# Designing a minibinder for the sigma factor EcfG

How can a small protein grip helices where oily and aromatic side chains lie among charged ones? It must bury the greasy surfaces without stranding charges away from water or a partner. That is the problem posed by this site on EcfG, an ECF RNA polymerase sigma factor from Bacteroidaceae.

Target sequence, possibly a single domain: MKSLSFRKDLIGVQEELLRFAYKLTGNREETNDLLQETSLKALDNEEKFALDTNFKRWMYTIMRNIFINNYRKIVREQTFVDPTDNITT

Starting binder, 92 residues: QVLTARQQAALAVIDLIEERMEELNAPRYRRRFKEAKAAAEDNPEDIFDALDEMLGLFIEAILEAGDFGDIDPESEGFNVGFIRARLARRLQ

Predicted complex (target, then binder):
Amino acid sequence: MKSLSFRKDLIGVQEELLRFAYKLTGNREETNDLLQETSLKALDNEEKFALDTNFKRWMYTIMRNIFINNYRKIVREQTFVDPTDNITT
Amino acid sequence: QVLTARQQAALAVIDLIEERMEELNAPRYRRRFKEAKAAAEDNPEDIFDALDEMLGLFIEAILEAGDFGDIDPESEGFNVGFIRARLARRLQ
Repeated sequence: MKSLSFRKDLIGVQEELLRFAYKLTGNREETNDLLQETSLKALDNEEKFALDTNFKRWMYTIMRNIFINNYRKIVREQTFVDPTDNITT
Repeated sequence: QVLTARQQAALAVIDLIEERMEELNAPRYRRRFKEAKAAAEDNPEDIFDALDEMLGLFIEAILEAGDFGDIDPESEGFNVGFIRARLARRLQ
């Protein structure tokens, strides 16, 4: 169940989350993907947000965990391509 | 010593994260970061643990600096209004 306060906070934090995502990824496409994935994860887990914690920090923790897992997945699947290579993925 | 495909992918990610870490000017984390990378280069069996530590250190350096105001999303080509509107529609 998504409260009006939660929805407002999630919309309101998007710009700061975008900046954090850009610092993490360094490019626009990955930033947009990370921001969207983070927002959807938060929506699916609203009931886990503890009232005694900072909402922005909770969102940063979600984004941090997604970022780490994305790179673990790339390594596990062996799909990372050096951007200086001529090989098209 | 022959590296597996997973080890090679992890080292490529480590190089990428090192490049971005060098741009941060985060001296508090720099020593630990360099030590983790050196461990990965010396001990192929430790590459995945080193990658996890290096990713964590990179993120902590960004969070501790806390100054994201040097990024203007619109100057970088983002449309924050569109992002907010799309999210708002999903929440209806």

All structures and binding effects here are computed, and none is measured. Each trial applies script-chosen swaps to the baseline, the best design so far. Residues belong to the binder unless assigned to the target.

## 1. What happens with A12G+L16I+R20P+R86L?

The modelled interface deteriorates sharply, leaving no reliable pose. In the baseline's helix 1, L16 rests on target Y71, and R20 hydrogen-bonds to the backbone of target L24 and T25. Proline cannot donate those bonds and, like glycine, destabilizes helices. Either effect could contribute.

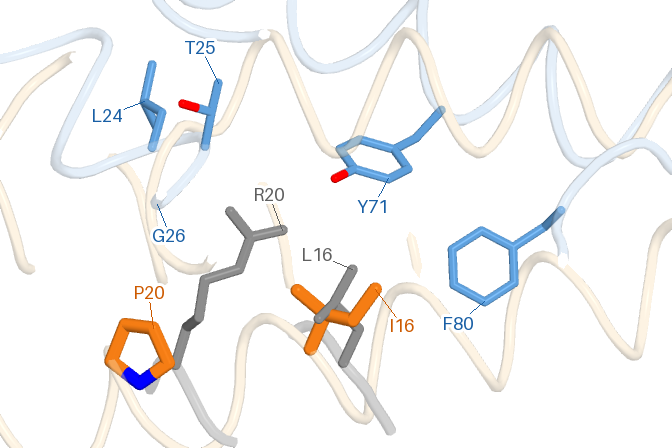
R20P and L16I overlaid on the baseline pose near target L24, T25 and Y71, with old side chains gray, new ones orange and target residues blue. Each close-up shows one of several predicted models, with close polar atoms joined by dashes; only those that persist from model to model count as bonds in the text.

## 2. How does R6V+F68Y+E76Q+F78P fare?

It comes out far behind in the prediction, and the binder shifts. In the long loop, F68 lay against target R19, F20, K23 and Y60, whereas tyrosine only grazes that arginine. Q76 loses the hydrogen bonds to target Y22 and R28, and P78 keeps only target L18 and R28 from phenylalanine's broad patch. The loop's loosened hold probably matters.

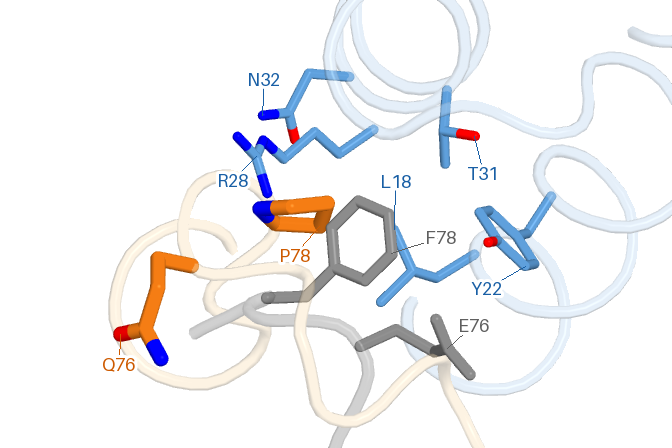
F78P and E76Q beside target L18, Y22 and R28.

## 3. Does A12L+F58L change the picture?

This pair is predicted to weaken binding greatly, and no trustworthy pose emerges. A12 had no stable partner, while F58 in helix 3 met target L24 and F67. Losing that ring is the likelier cause, although the swaps are not separated.

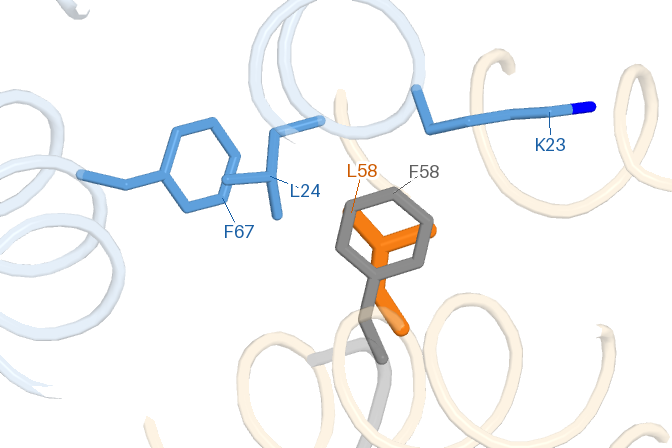
F58L near target K23, L24 and F67.

## 4. What follows from A12K+V13I+G56H+L63E?

The set is predicted to be harmless, but is not adopted. K12 and I13 reach target F80, and H56 meets target I68. In helix 3, E63 trades leucine's contact with target Y60 for a salt bridge to target R64. Meanwhile D70 loses its bridge to target K23, so gains and losses may cancel.

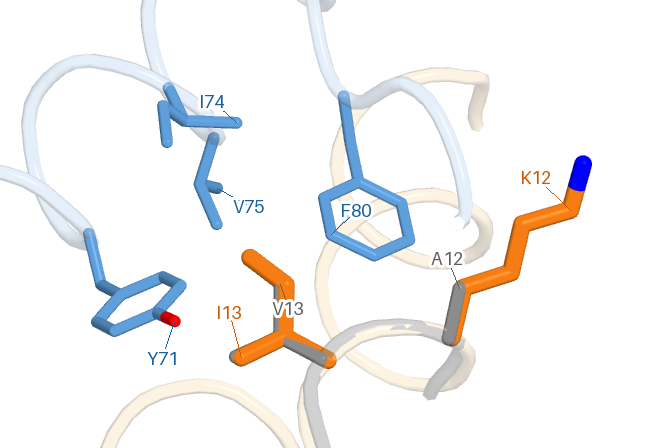
V13I and A12K near target Y71, I74 and F80.

## 5. What about A12V+L16N+L63D+R90H?

This variant is expected to be a weaker binder. D63 bridges to target R64 much as E63 did, and V12 reaches target F80. However, N16 lets go of target Y71, and H90 in helix 4 leaves target L40. Those lost contacts plausibly outweigh the gains.

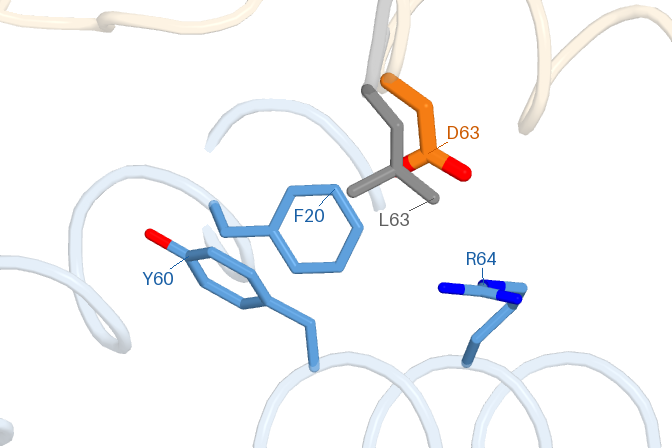
L63D beside target F20, Y60 and R64.

## 6. Where does F58M+F68N+P73R+L87S lead?

It falls far behind in the prediction, without a dependable pose. The rings at 58 and 68 disappear, and small, polar serine replaces a leucine that lay against target L10, I11 and Q14. Together, these swaps likely strip too much oily surface.

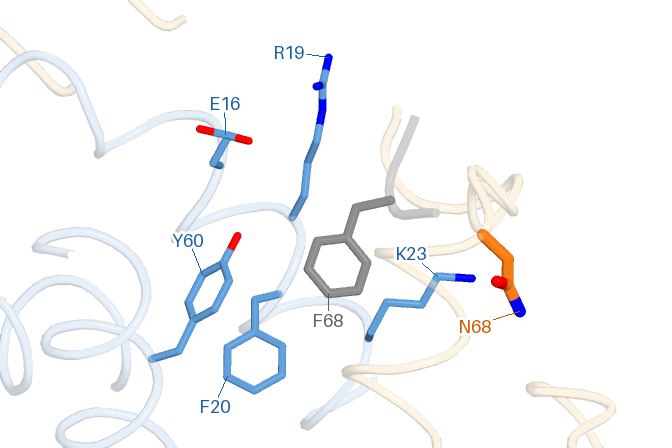
F68N overlaid on the baseline pose near target R19, F20 and Y60.

## 7. What is the effect of E19R+L91I?

The modelled interface improves, and both swaps enter the baseline. Neither residue at 19, in helix 1, has a steady partner. I91 in helix 4 keeps leucine's packing against target R7, I11 and L43, though not its backbone hydrogen bond. R84 exchanges a salt bridge with target E15 for a bond to target G12's backbone. These contacts do not clearly explain the gain.

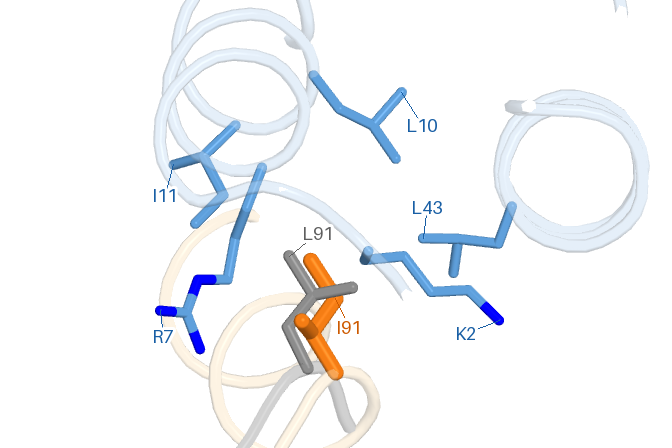
L91I among target R7, I11 and L43.

## 8. How does R6P+A9G+F58Y+R84M compare?

It is predicted to be very harmful, and the pose moves. Y58 leaves target L24 and F67, perhaps because its hydroxyl suits that oily patch poorly. M84 cannot reproduce arginine's hydrogen bonds to the backbone of target I11 and G12. Proline and glycine may also unsettle helix 1.

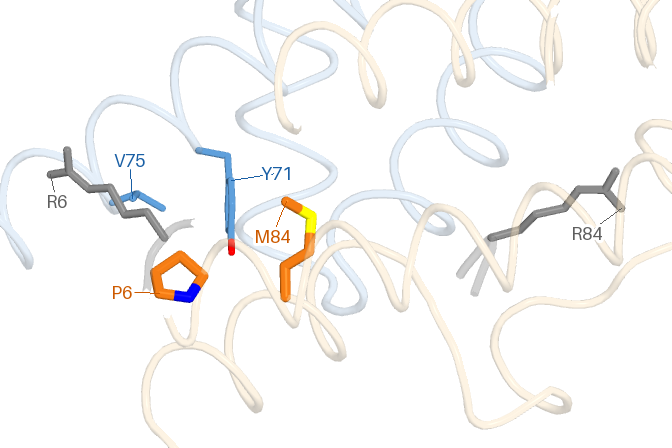
R84M and R6P, with the old binder overlaid on the new pose and target Y71 and V75 drawn.

## 9. What does R6K+I91M do?

Predicted binding is essentially unchanged, so the baseline stays. K6 keeps the contact with target Q78 and adds target R76. M91 covers the same residues as isoleucine and restores the backbone bond to target R7, suggesting that this spot accepts several hydrophobic shapes.

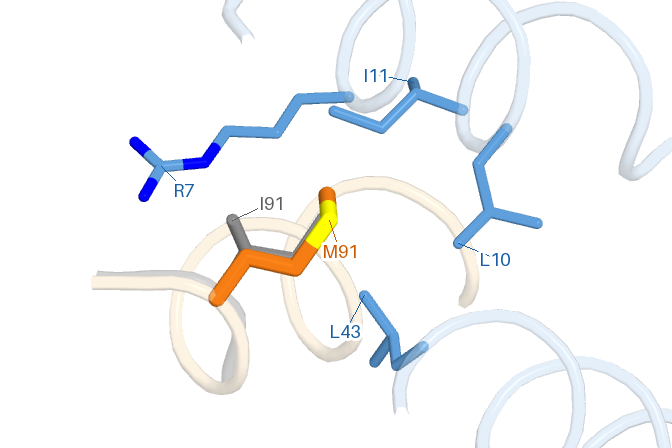
I91M beside target R7, I11 and L43.

## 10. And A10M+L51V+P73I+E76D?

The modelled interface deteriorates greatly. Yet M10 still meets target V75, and D76 preserves the loop's hydrogen bonds to target Y22 and R28. I73 loses target E15, V51 no longer brushes target V75, and helix 1 gives up contacts with target Q78 and F80. These modest changes leave the size of the drop unexplained.

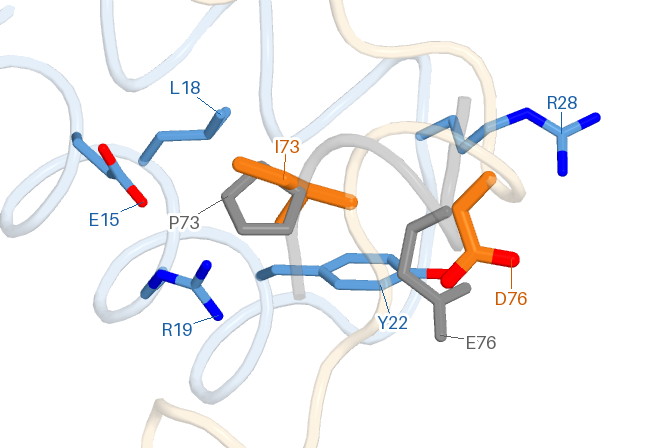
P73I and E76D near target E15, L18, R19, Y22 and R28.

## 11. What comes of A10V+L63M+I83V+R84A?

A much weaker binder is expected, and its placement is uncertain. In helix 4, I83 touched target Q14 and L35, while R84 bonded to the target backbone. Shortening both could loosen this helix, though the other swaps may contribute.

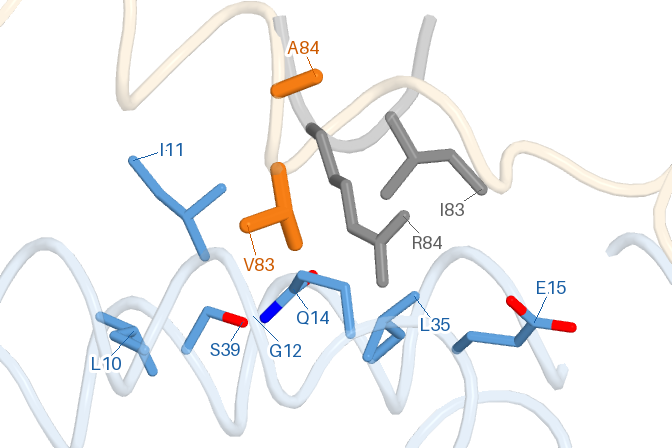
I83V and R84A overlaid on the baseline pose near target I11, G12, Q14 and L35.

## 12. How does R20W+L55V+I62L+I71L turn out?

The set is predicted to weaken binding severely, with no credible pose. Tryptophan is unlikely to reproduce R20's hydrogen bonds. The other swaps stay oily but reshape side chains that fitted target Y71 (L55), F20 and L24 (I62), and Y22 (I71). Matching hydrophobicity does not guarantee matching shape.

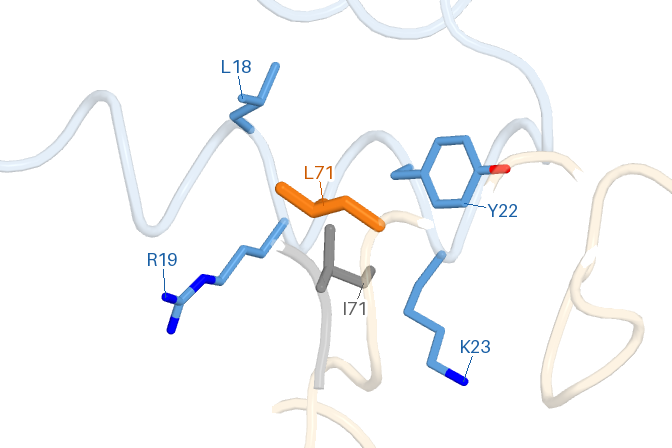
I71L near target R19, Y22 and K23.

## 13. What happens under R6L+A10V+L51A+F58D?

It trails far behind in the prediction and finds no convincing pose. Aspartate puts a charge where F58 met target L24 and F67, probably a costly burial. V10 also adds bulk beside target V75.

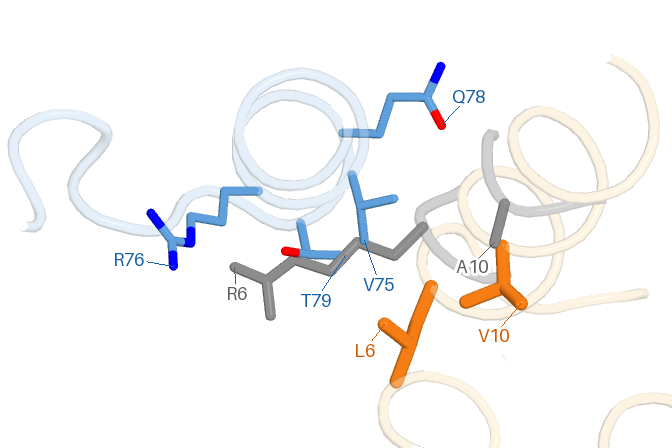
R6L and A10V near target V75, R76 and Q78.

## 14. Where does R6N+L63I+I83F+L87M land?

A large loss of binding is predicted. F83 trades target Q14 for L18, and M87 additionally reaches target S39. But I63 loses target Y60, and helix 1 loses packing against target T25, Y71 and F80. Reshaping helix 4 may disturb the fit elsewhere.

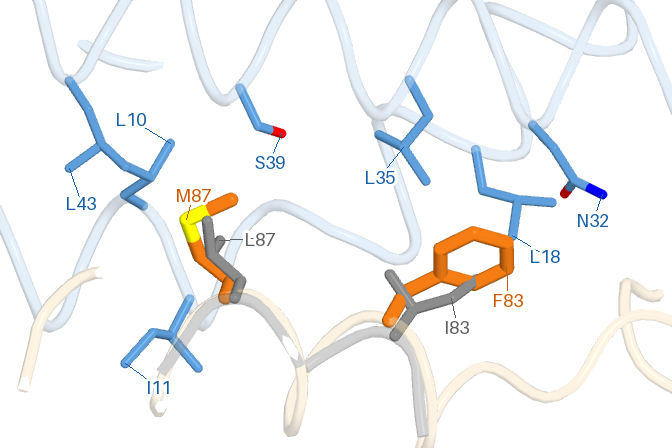
L87M and I83F near target L10, I11, L18, L35 and S39.

## 15. What does R6Q+V13I+F78I+V80A bring?

The combination is predicted to be harmful. Q6 bonds to target R76's backbone, and I13 adds target F80. However, I78 misses target Y22, A80 leaves target E15, and R84 loses its bonds to the target backbone. Smaller side chains around the start of helix 4 may be responsible.

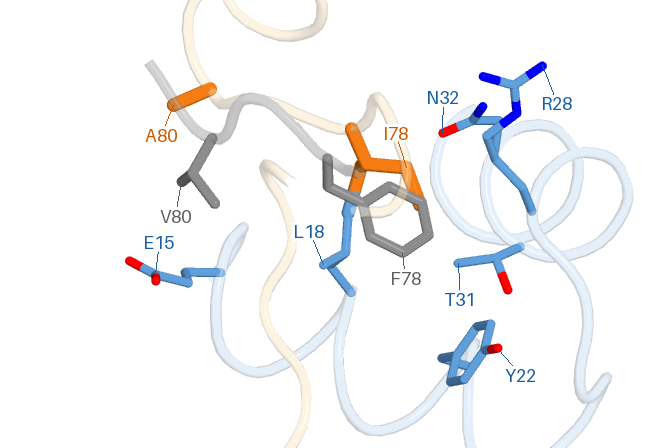
F78I and V80A near target E15, L18, Y22 and R28.

## 16. What about R20S+L24N+I59V+I62L?

The modelled interface deteriorates drastically, and no pose is reliable. Serine lacks R20's reach, while V59 shortens a helix 3 side chain that touched target R64, F67 and I68. I62L appears here as in trial 12, but both times alongside a swap at 20, so its own effect is unknown.

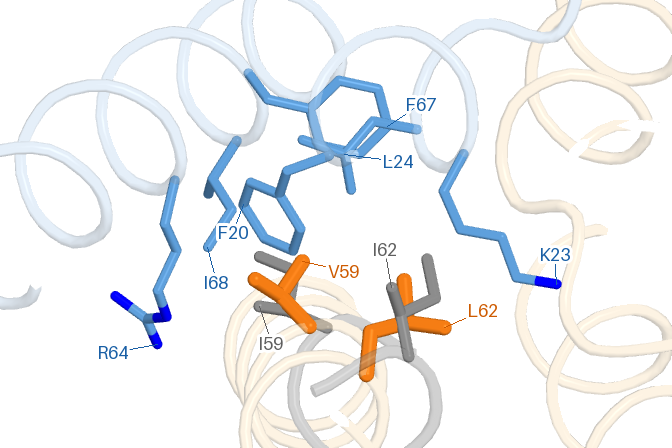
I59V and I62L near target F20, L24, F67 and I68.

## 17. How does A9V+G56K+I71V+P73L fare?

It is expected to be a stronger binder and becomes the baseline. Where alanine only brushed the target, V9 nestles against target I74, V75 and Q78. In the loop, V71 keeps its backbone bond to target R19, and L73 retains proline's partners. R20 gains a salt bridge to target E30. K56 sits near the like-charged target R72, but may stabilize helix 3 better than glycine. Fuller packing at 9 is a plausible, unisolated contributor.

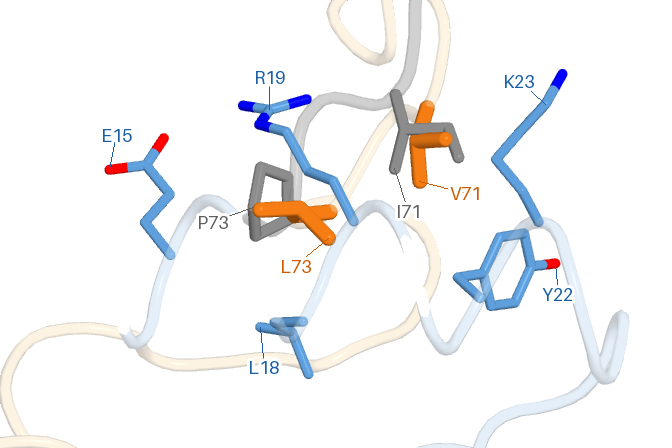
I71V and P73L near target E15, L18, R19, Y22 and K23.

## What does this target want?

The best design carries A9V+E19R+G56K+I71V+P73L+L91I. It comes out ahead of the start in the prediction, with a confidently modelled interface.

Final sequence: QVLTARQQVALAVIDLIERRMEELNAPRYRRRFKEAKAAAEDNPEDIFDALDEMLKLFIEAILEAGDFGDVDLESEGFNVGFIRARLARRIQ

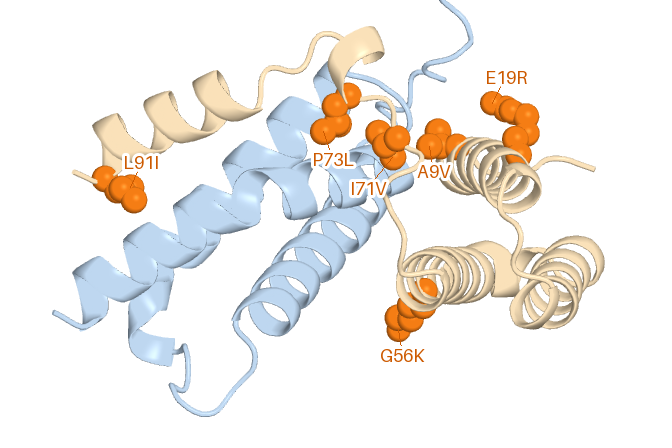
The final complex, with the target pale blue, the binder pale orange and changed side chains as orange spheres.

Because swaps came in groups, advice on single positions is inference. The predictions favor a hydrophobic helix 3, with L55, F58, I59 and I62 covering target F20, L24, F67, I68 and Y71. They also favor phenylalanines at 68 and 78 in the loop. Every variant replacing one of these three phenylalanines falls behind in the prediction.

At the flanks, the models favor valine at 9 by target V75, aliphatic I83 and L87, and isoleucine or methionine at 91. Arginines at 20 and 84 supply hydrogen bonds to the target backbone, while D52 and D70 pair with target R72 and K23.

The predictions argue against prolines or glycines in helix 1, polar groups at 58, and trimming several packed side chains together. A new contact counts for little in these models when established ones are lost with it.